# Side-chain preferences of a minibinder directed at a PEBP family protein

The target is a member of the phosphatidylethanolamine-binding protein (PEBP) family. The site considered here is built from surface loops that mix hydrophobic and charged side chains.

Target sequence: MTIQLESPAFKEGEPIPPRYSCEDVNISPPLNWGESEIKIPEDGSLAIIVDDPDAPRGTWVHWVIFNLPPQTASLPEMIMPREELENGALQGTNSWGTIGYRGPCPSKGTHRYFFKIYALDTKLDLLAGITSQELLKAMEGHIIDEGQLQGIYIRK

The binder is a helical miniprotein of 93 residues.

Starting sequence: GLSPEEERAEEVKRLLRVVLRELKAAAAKFSTEELRAYFARKGMTEARFGQFLQYLSVTPAEFERALAQMGLKYLEFVYERLKRYLKEVLKMR

In silico complex, binder last:
Amino acid sequence: MTIQLESPAFKEGEPIPPRYSCEDVNISPPLNWGESEIKIPEDGSLAIIVDDPDAPRGTWVHWVIFNLPPQTASLPEMIMPREELENGALQGTNSWGTIGYRGPCPSKGTHRYFFKIYALDTKLDLLAGITSQELLKAMEGHIIDEGQLQGIYIRK
Amino acid sequence: GLSPEEERAEEVKRLLRVVLRELKAAAAKFSTEELRAYFARKGMTEARFGQFLQYLSVTPAEFERALAQMGLKYLEFVYERLKRYLKEVLKMR
Repeated sequence: MTIQLESPAFKEGEPIPPRYSCEDVNISPPLNWGESEIKIPEDGSLAIIVDDPDAPRGTWVHWVIFNLPPQTASLPEMIMPREELENGALQGTNSWGTIGYRGPCPSKGTHRYFFKIYALDTKLDLLAGITSQELLKAMEGHIIDEGQLQGIYIRK
Repeated sequence: GLSPEEERAEEVKRLLRVVLRELKAAAAKFSTEELRAYFARKGMTEARFGQFLQYLSVTPAEFERALAQMGLKYLEFVYERLKRYLKEVLKMR
């Protein structure tokens, strides 16, 4: 993995602040990744999937976003939960059945939250509202770089 | 009847509809580039300006769907942000 996915709000392996969880405003956290060592083609794109593999019923998807322009190097906090963003990116359906980001909300214990970023050699001809599984299938054979940021969340 | 928190959330949603309408009307007096230049002088990053533009382009139906999915703390946070945007746009001459 050569994409260095970071957040100004939390470090790798550290707690995600309540601001980005169901215990507070529940907005998406800011993310920075800068430039990939592998140049993304002009007709390429970036995608992000956020999921929790520790959920009791299996992996729980918190955020799906794709077709981010290849020049995109960061996302601010609080991405609006709409299907299409100003930059042309599209959002998919999280495991709650809604568009966009929903933050950590574990019933008990410590859960890990993986923010995964993918650089693709193409834009994807998919509709907004797709699931993470549909996105992963469409990305097969198109991933040219990737990165990951892990946070944790503890519900007391 | 609605709980107190639910009643407050409905009040904030009403306020959000008003402030968004007023923001769109006030911003419509300026080009995107005039708005960009103004907010850049106020220290707004391009990423944050892109988010500002999304509020200007969001349809009433999209906005209603987003509001229906959000808790009170989120709604209050958005309301304060939109009030700040409106205050700034109203200063533009």

All structures and outcomes described below come from computation, and none has been measured in the laboratory. Each candidate makes one substitution in the parent, meaning the best binder design up to that point, and the substitution is carried forward only if the candidate ranks higher.

## 1. Candidate E34R

Binder E34, in helix 2, has no lasting contact with the target. Reversing its charge with E34R leaves predicted binding essentially unchanged. The arginine finds no partner either, which probably explains the indifference.

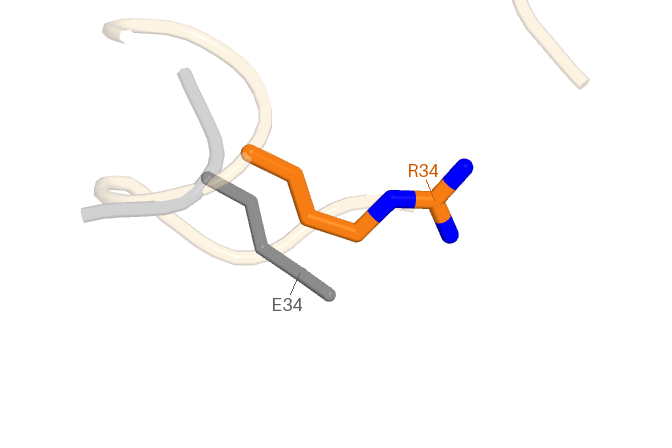
E34R, with the old side chain in gray and the new in orange; target residues, blue in the close-ups, are too distant to be drawn here. These views use one predicted model apiece and draw its polar contacts as dashes; a bond that most other predictions lack is treated as absent in the text.

## 2. Candidate Q54I

In helix 3, binder Q54 lies against target M80, L85 and E86 and makes a backbone hydrogen bond to target R82. Q54I ranks far lower than the parent. No reliable bound arrangement emerges, suggesting that a branched, nonpolar side chain is poorly suited to this partly charged patch.

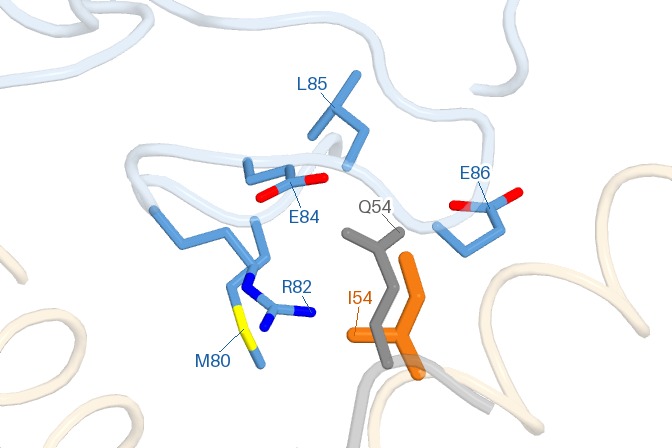
Q54I beside target M80, R82, E84, L85 and E86.

## 3. Candidate Y74W

Y74W enlarges a helix 5 aromatic residue that rests on target V25, I27 and M78. The result is a large predicted loss. The complex can no longer be modelled with confidence, perhaps because the indole is too bulky for the space between these loops.

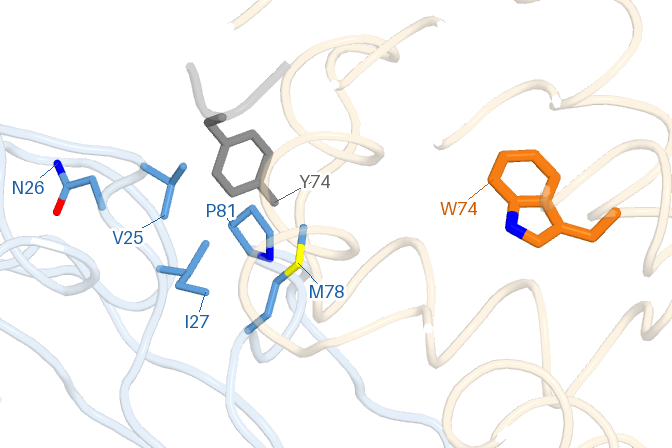
Y74W laid onto the parent's pose, with target V25, N26, I27, M78 and P81.

## 4. Candidate Q54D

Q54D puts a shorter, acidic residue in place of the glutamine that meets target M80, R82, L85 and E86. Predicted binding is stronger, and this candidate becomes the parent. The aspartate gives up target M80 but keeps L85 and E86, forming a salt bridge with R82 and a hydrogen bond to the E86 backbone. A compact carboxylate seems to satisfy polar groups that isoleucine cannot.

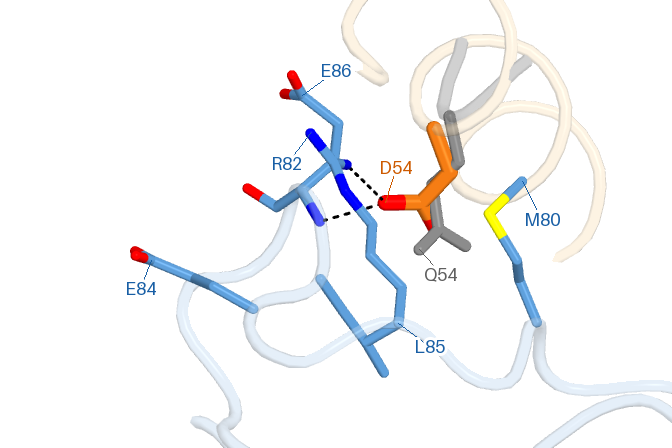
Q54D among target M80, R82, E84, L85 and E86.

## 5. Candidate Y74Q

In the new parent, binder Y74 touches target V25, N26, I27 and M78. Replacing its ring through Y74Q makes little difference to the ranking. Glutamine retains target V25 and I27, while binder R81 gains a salt bridge with target E77. Either the ring contributes little or the new pairing offsets its removal.

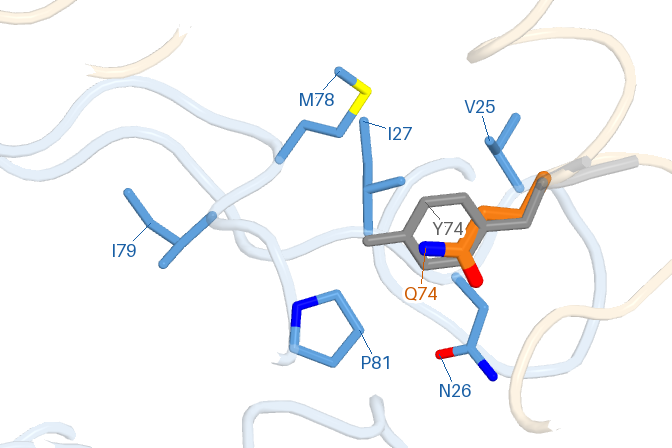
Y74Q with target V25, N26, I27, M78, I79 and P81.

## 6. Candidate T32D

T32D adds a negative charge at a helix 2 position with no persistent target contact. The candidate underperforms in silico. Aspartate also stays off the target, but binder K73 trades its salt bridge with target D24 for a hydrogen bond to the target E23 backbone, and binder R81 pairs with target E77. These remote shifts do not clearly explain the loss.

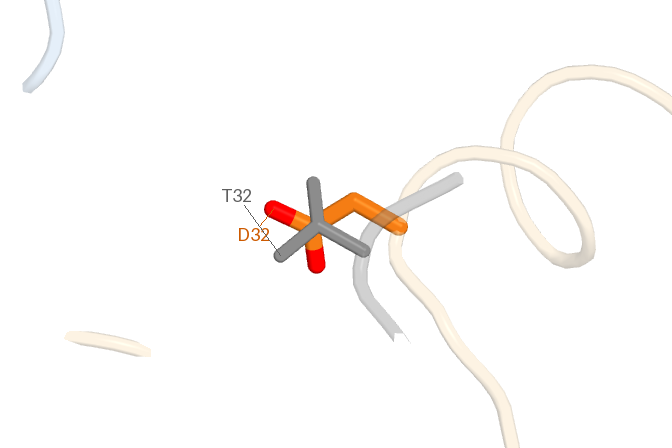
T32D, with no target residue near enough to be drawn.

## 7. Candidate F77Y

Binder F77, in helix 5, sits against target R19, V25, I27 and M78, and F77Y adds a hydroxyl to its ring. This variant is predicted to bind far worse. Its placement on the target is uncertain; a plausible reading is that the site has no room for a longer, polar-tipped aromatic side chain.

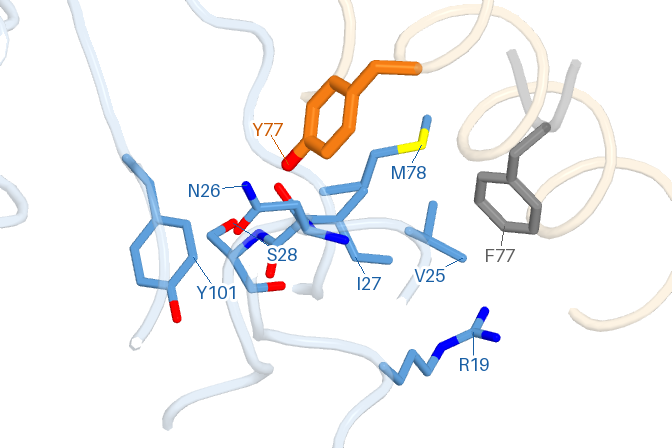
F77Y laid onto the parent's pose, with target residues including R19, V25, I27 and M78.

## 8. Candidate R48Q

R48Q removes the charge from a helix 3 residue that only grazes target P76. It ranks higher and is carried forward alongside Q54D. The glutamine makes no consistent contact in this model, so direct interactions do not account for the predicted gain.

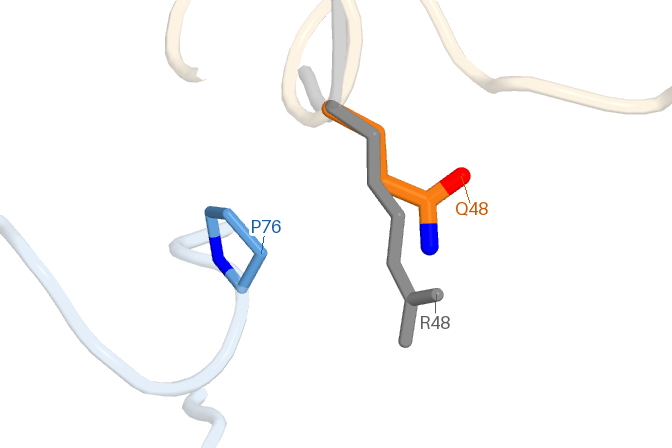
R48Q near target P76.

## 9. Candidate S57T

Binder S57, in helix 3, hydrogen-bonds to target R82 and E86. S57T, which keeps the hydroxyl and adds a methyl group, makes predicted binding much weaker. No dependable complex is obtained. The branch may crowd the hydrogen-bonding partners or turn the hydroxyl away from them.

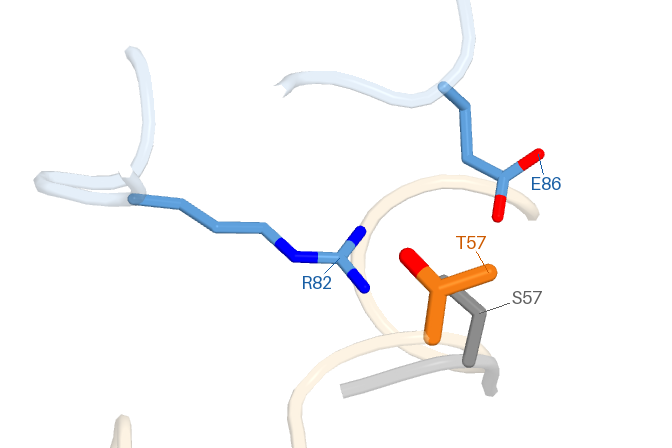
S57T laid onto the parent's pose, with target R82 and E86.

## 10. Candidate V58E

V58E introduces an acid at a binder loop position that covers target M80. A large predicted loss follows. The glutamate leaves the methionine for a salt bridge with target R82, which loses its bridge to binder D54 and its backbone hydrogen bond with binder S57. Binder M70 now reaches target M80, and binder Q69 bonds to the target P81 backbone, but these additions apparently cannot make up for the missing valine and the disturbed network.

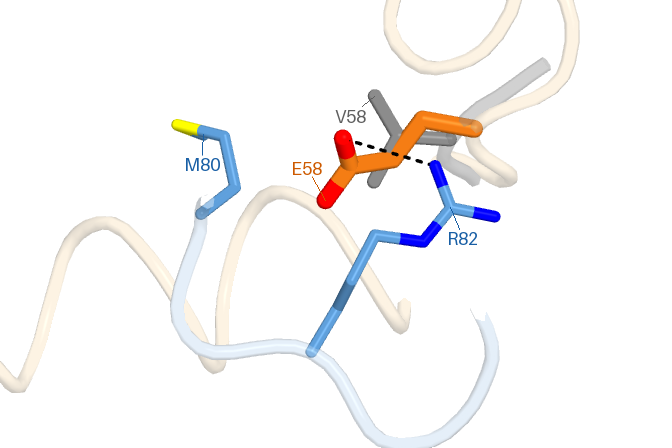
V58E beside target M80 and R82.

## 11. Candidate Y74T

Y74T places a small polar residue where the parent's tyrosine leans on target I27 and M78. The two designs rank about equally. Threonine hydrogen-bonds to the target V25 backbone, binder F77 picks up target I27 and binder R81 pairs with target E77, while binder K73 loses its bridge to target D24. Position 74 appears to tolerate shrinking much better than enlargement.

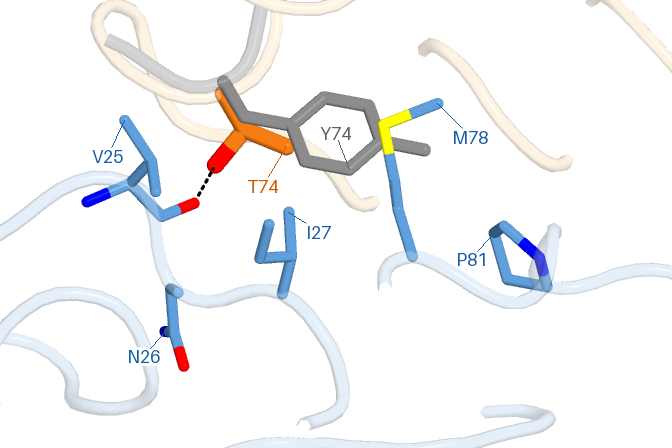
Y74T with target V25, N26, I27, M78 and P81.

## 12. Candidate E62T

Binder E62, in helix 4, lies along target R82 and forms a salt bridge with it. With E62T, the design underperforms badly in silico. The binder docks differently, bringing the threonine against target D24 and V25. Loss of the bridge may contribute, but so may placing a short, β-branched residue in a helix.

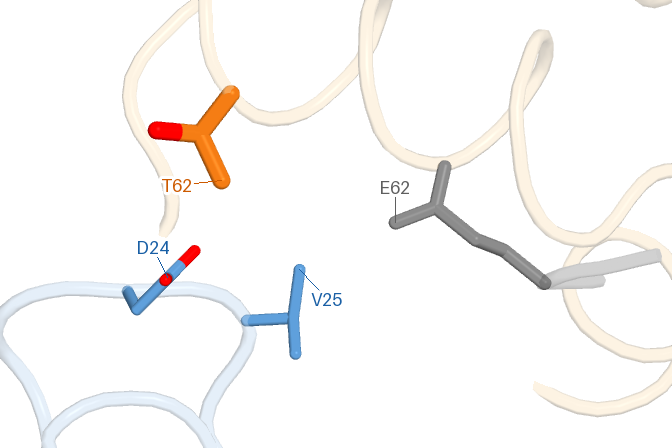
E62T with target D24 and V25, the parent binder being laid onto the variant's pose.

## 13. Candidate E62K

E62K reverses the charge of the same partner of target R82. Predicted binding holds roughly level. The lysine only brushes target E83, which gains a salt bridge with binder R65. Binder D54 exchanges its bridge to target R82 for a backbone hydrogen bond, and contacts around binder S57 also shift. An acid at position 62 is thus dispensable in the model, and threonine's poor showing may owe more to its shape.

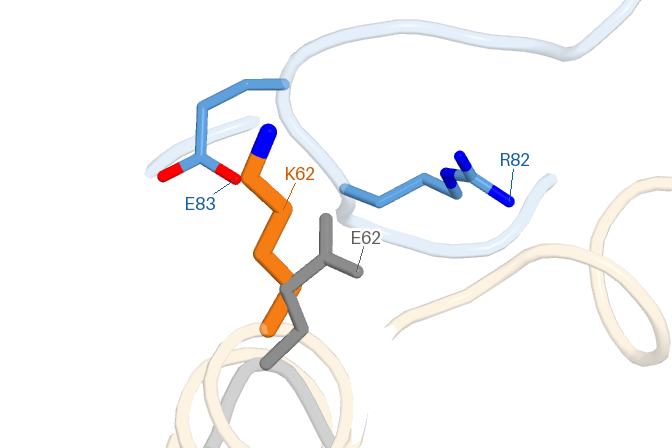
E62K near target R82 and E83.

## 14. Candidate F77A

F77A strips away the ring that contacts target R19, V25 and M78 in the parent. The candidate outperforms that design in silico and replaces it, keeping Q54D/R48Q. Alanine scarcely reaches target V25 and M78, while binder Q48 and Q69 gain contacts with target P76 and P81, respectively. Read together with F77Y, this suggests that bulk here hinders the seating of the rest of the binder.

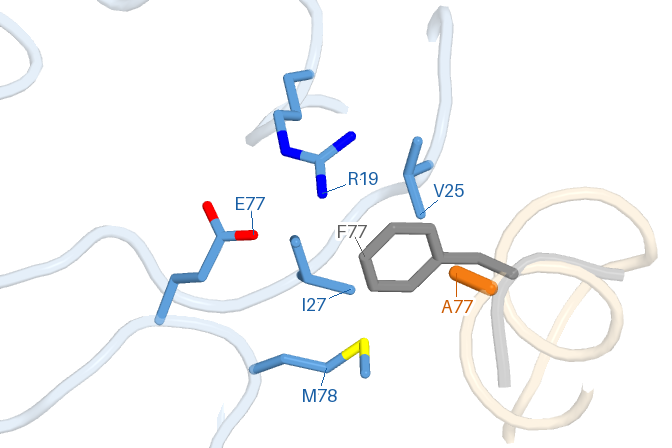
F77A with target R19, V25, I27, E77 and M78.

## 15. Candidate A47E

Binder A47, in helix 3, abuts target P76. A47E brings neither a clear predicted gain nor a loss. Glutamate keeps the proline contact, and binder R81 adds a hydrogen bond to the target E77 backbone. The extra charge can probably remain in solvent.

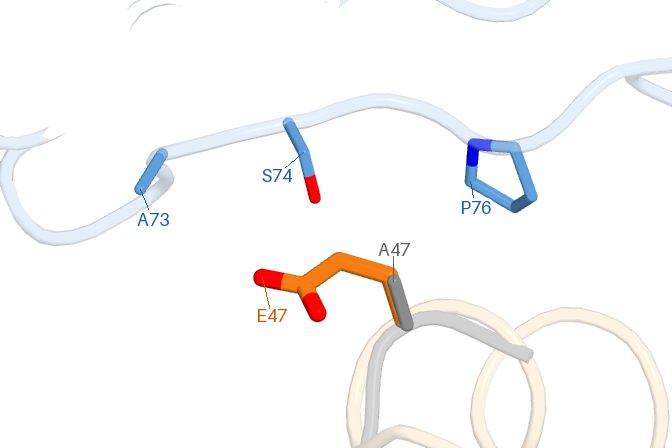
A47E near target A73, S74 and P76.

## 16. Candidate K73Q

K73Q neutralizes the helix 5 lysine that forms a salt bridge with target D24. The ranking hardly moves. Glutamine settles against target V25 instead, implying that the bridge is worth little, as is common for exposed ion pairs.

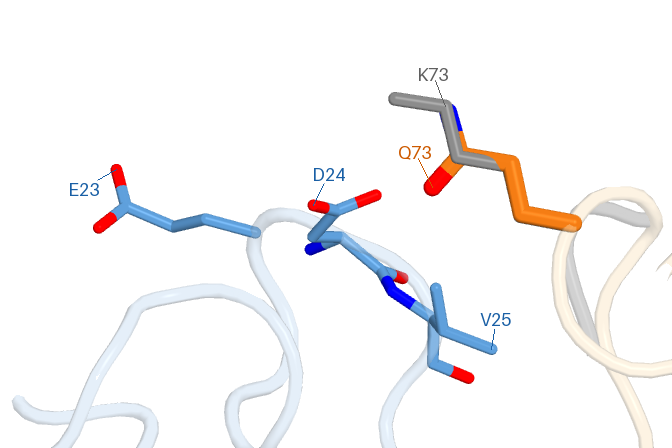
K73Q beside target E23, D24 and V25.

## 17. Candidate A47S

A47S adds a hydroxyl to the alanine facing target P76. This candidate is predicted to bind about as well as the parent. Serine keeps that contact and hydrogen-bonds to the target S74 backbone, with added packing by binder S57, K73 and A77. The new bond may merely replace one made with water.

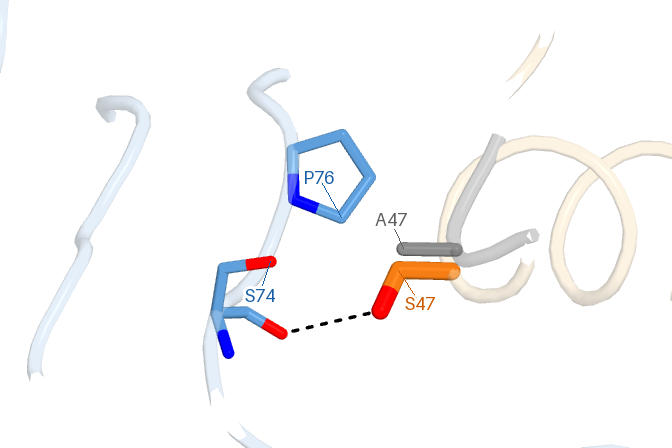
A47S with target S74 and P76.

## 18. Candidate L53K

Binder L53, in helix 3, rests against target E86, and L53K makes it positively charged. Predicted binding is much the same, so the parent stands. Lysine touches the glutamate without forming a salt bridge, its aliphatic stem presumably standing in for leucine.

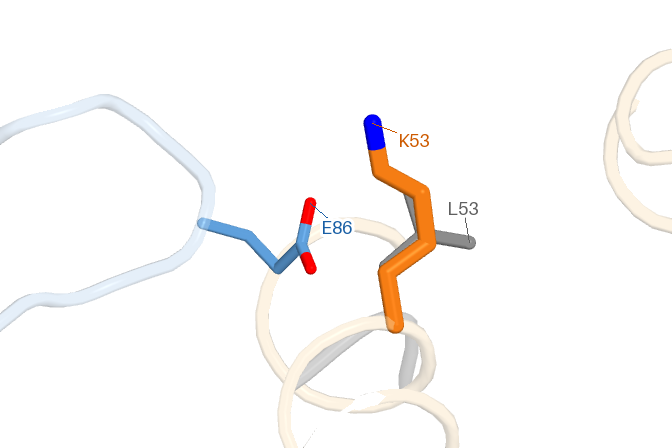
L53K beside target E86.

## The resulting design and what the predictions favor

The best design overall is R48Q/Q54D/F77A. It ranks far higher than the starting binder, and its interface is modelled with confidence.

Final sequence: GLSPEEERAEEVKRLLRVVLRELKAAAAKFSTEELRAYFARKGMTEAQFGQFLDYLSVTPAEFERALAQMGLKYLEAVYERLKRYLKEVLKMR

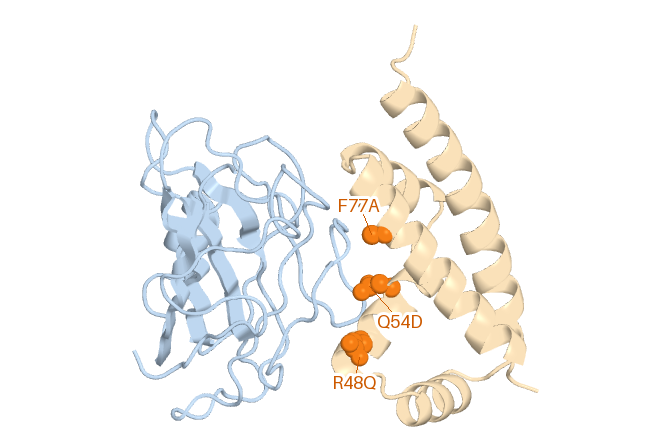
The final complex, with the target in pale blue, the binder in pale orange and the side chains that differ from the start as orange spheres.

The predictions favor a binder that closely complements the target loop from M80 to E86. Aspartate at binder position 54 and serine at 57 engage target R82 and E86, while hydrophobic valine at 58 covers target M80. Binder position 62 accepts the long side chains of glutamate or lysine. Binder Q51, Y55, Q69, M70 and V78 also line the interface, although their preferences are untested.

Facing target V25, I27 and M78, the models favor limited bulk: alanine at binder position 77, and nothing larger than tyrosine at 74. Glutamine is preferred to arginine at binder position 48, for unclear reasons, and positions 47, 53 and 73 tolerate the polar replacements tried.

The predictions argue against β-branched residues at binder positions 54, 57 and 62, an acid at 58 that competes for target R82, and enlarged aromatics at 74 or 77. Aspartate at binder position 32 is also disfavored, a reminder that residues outside the interface can affect predicted binding.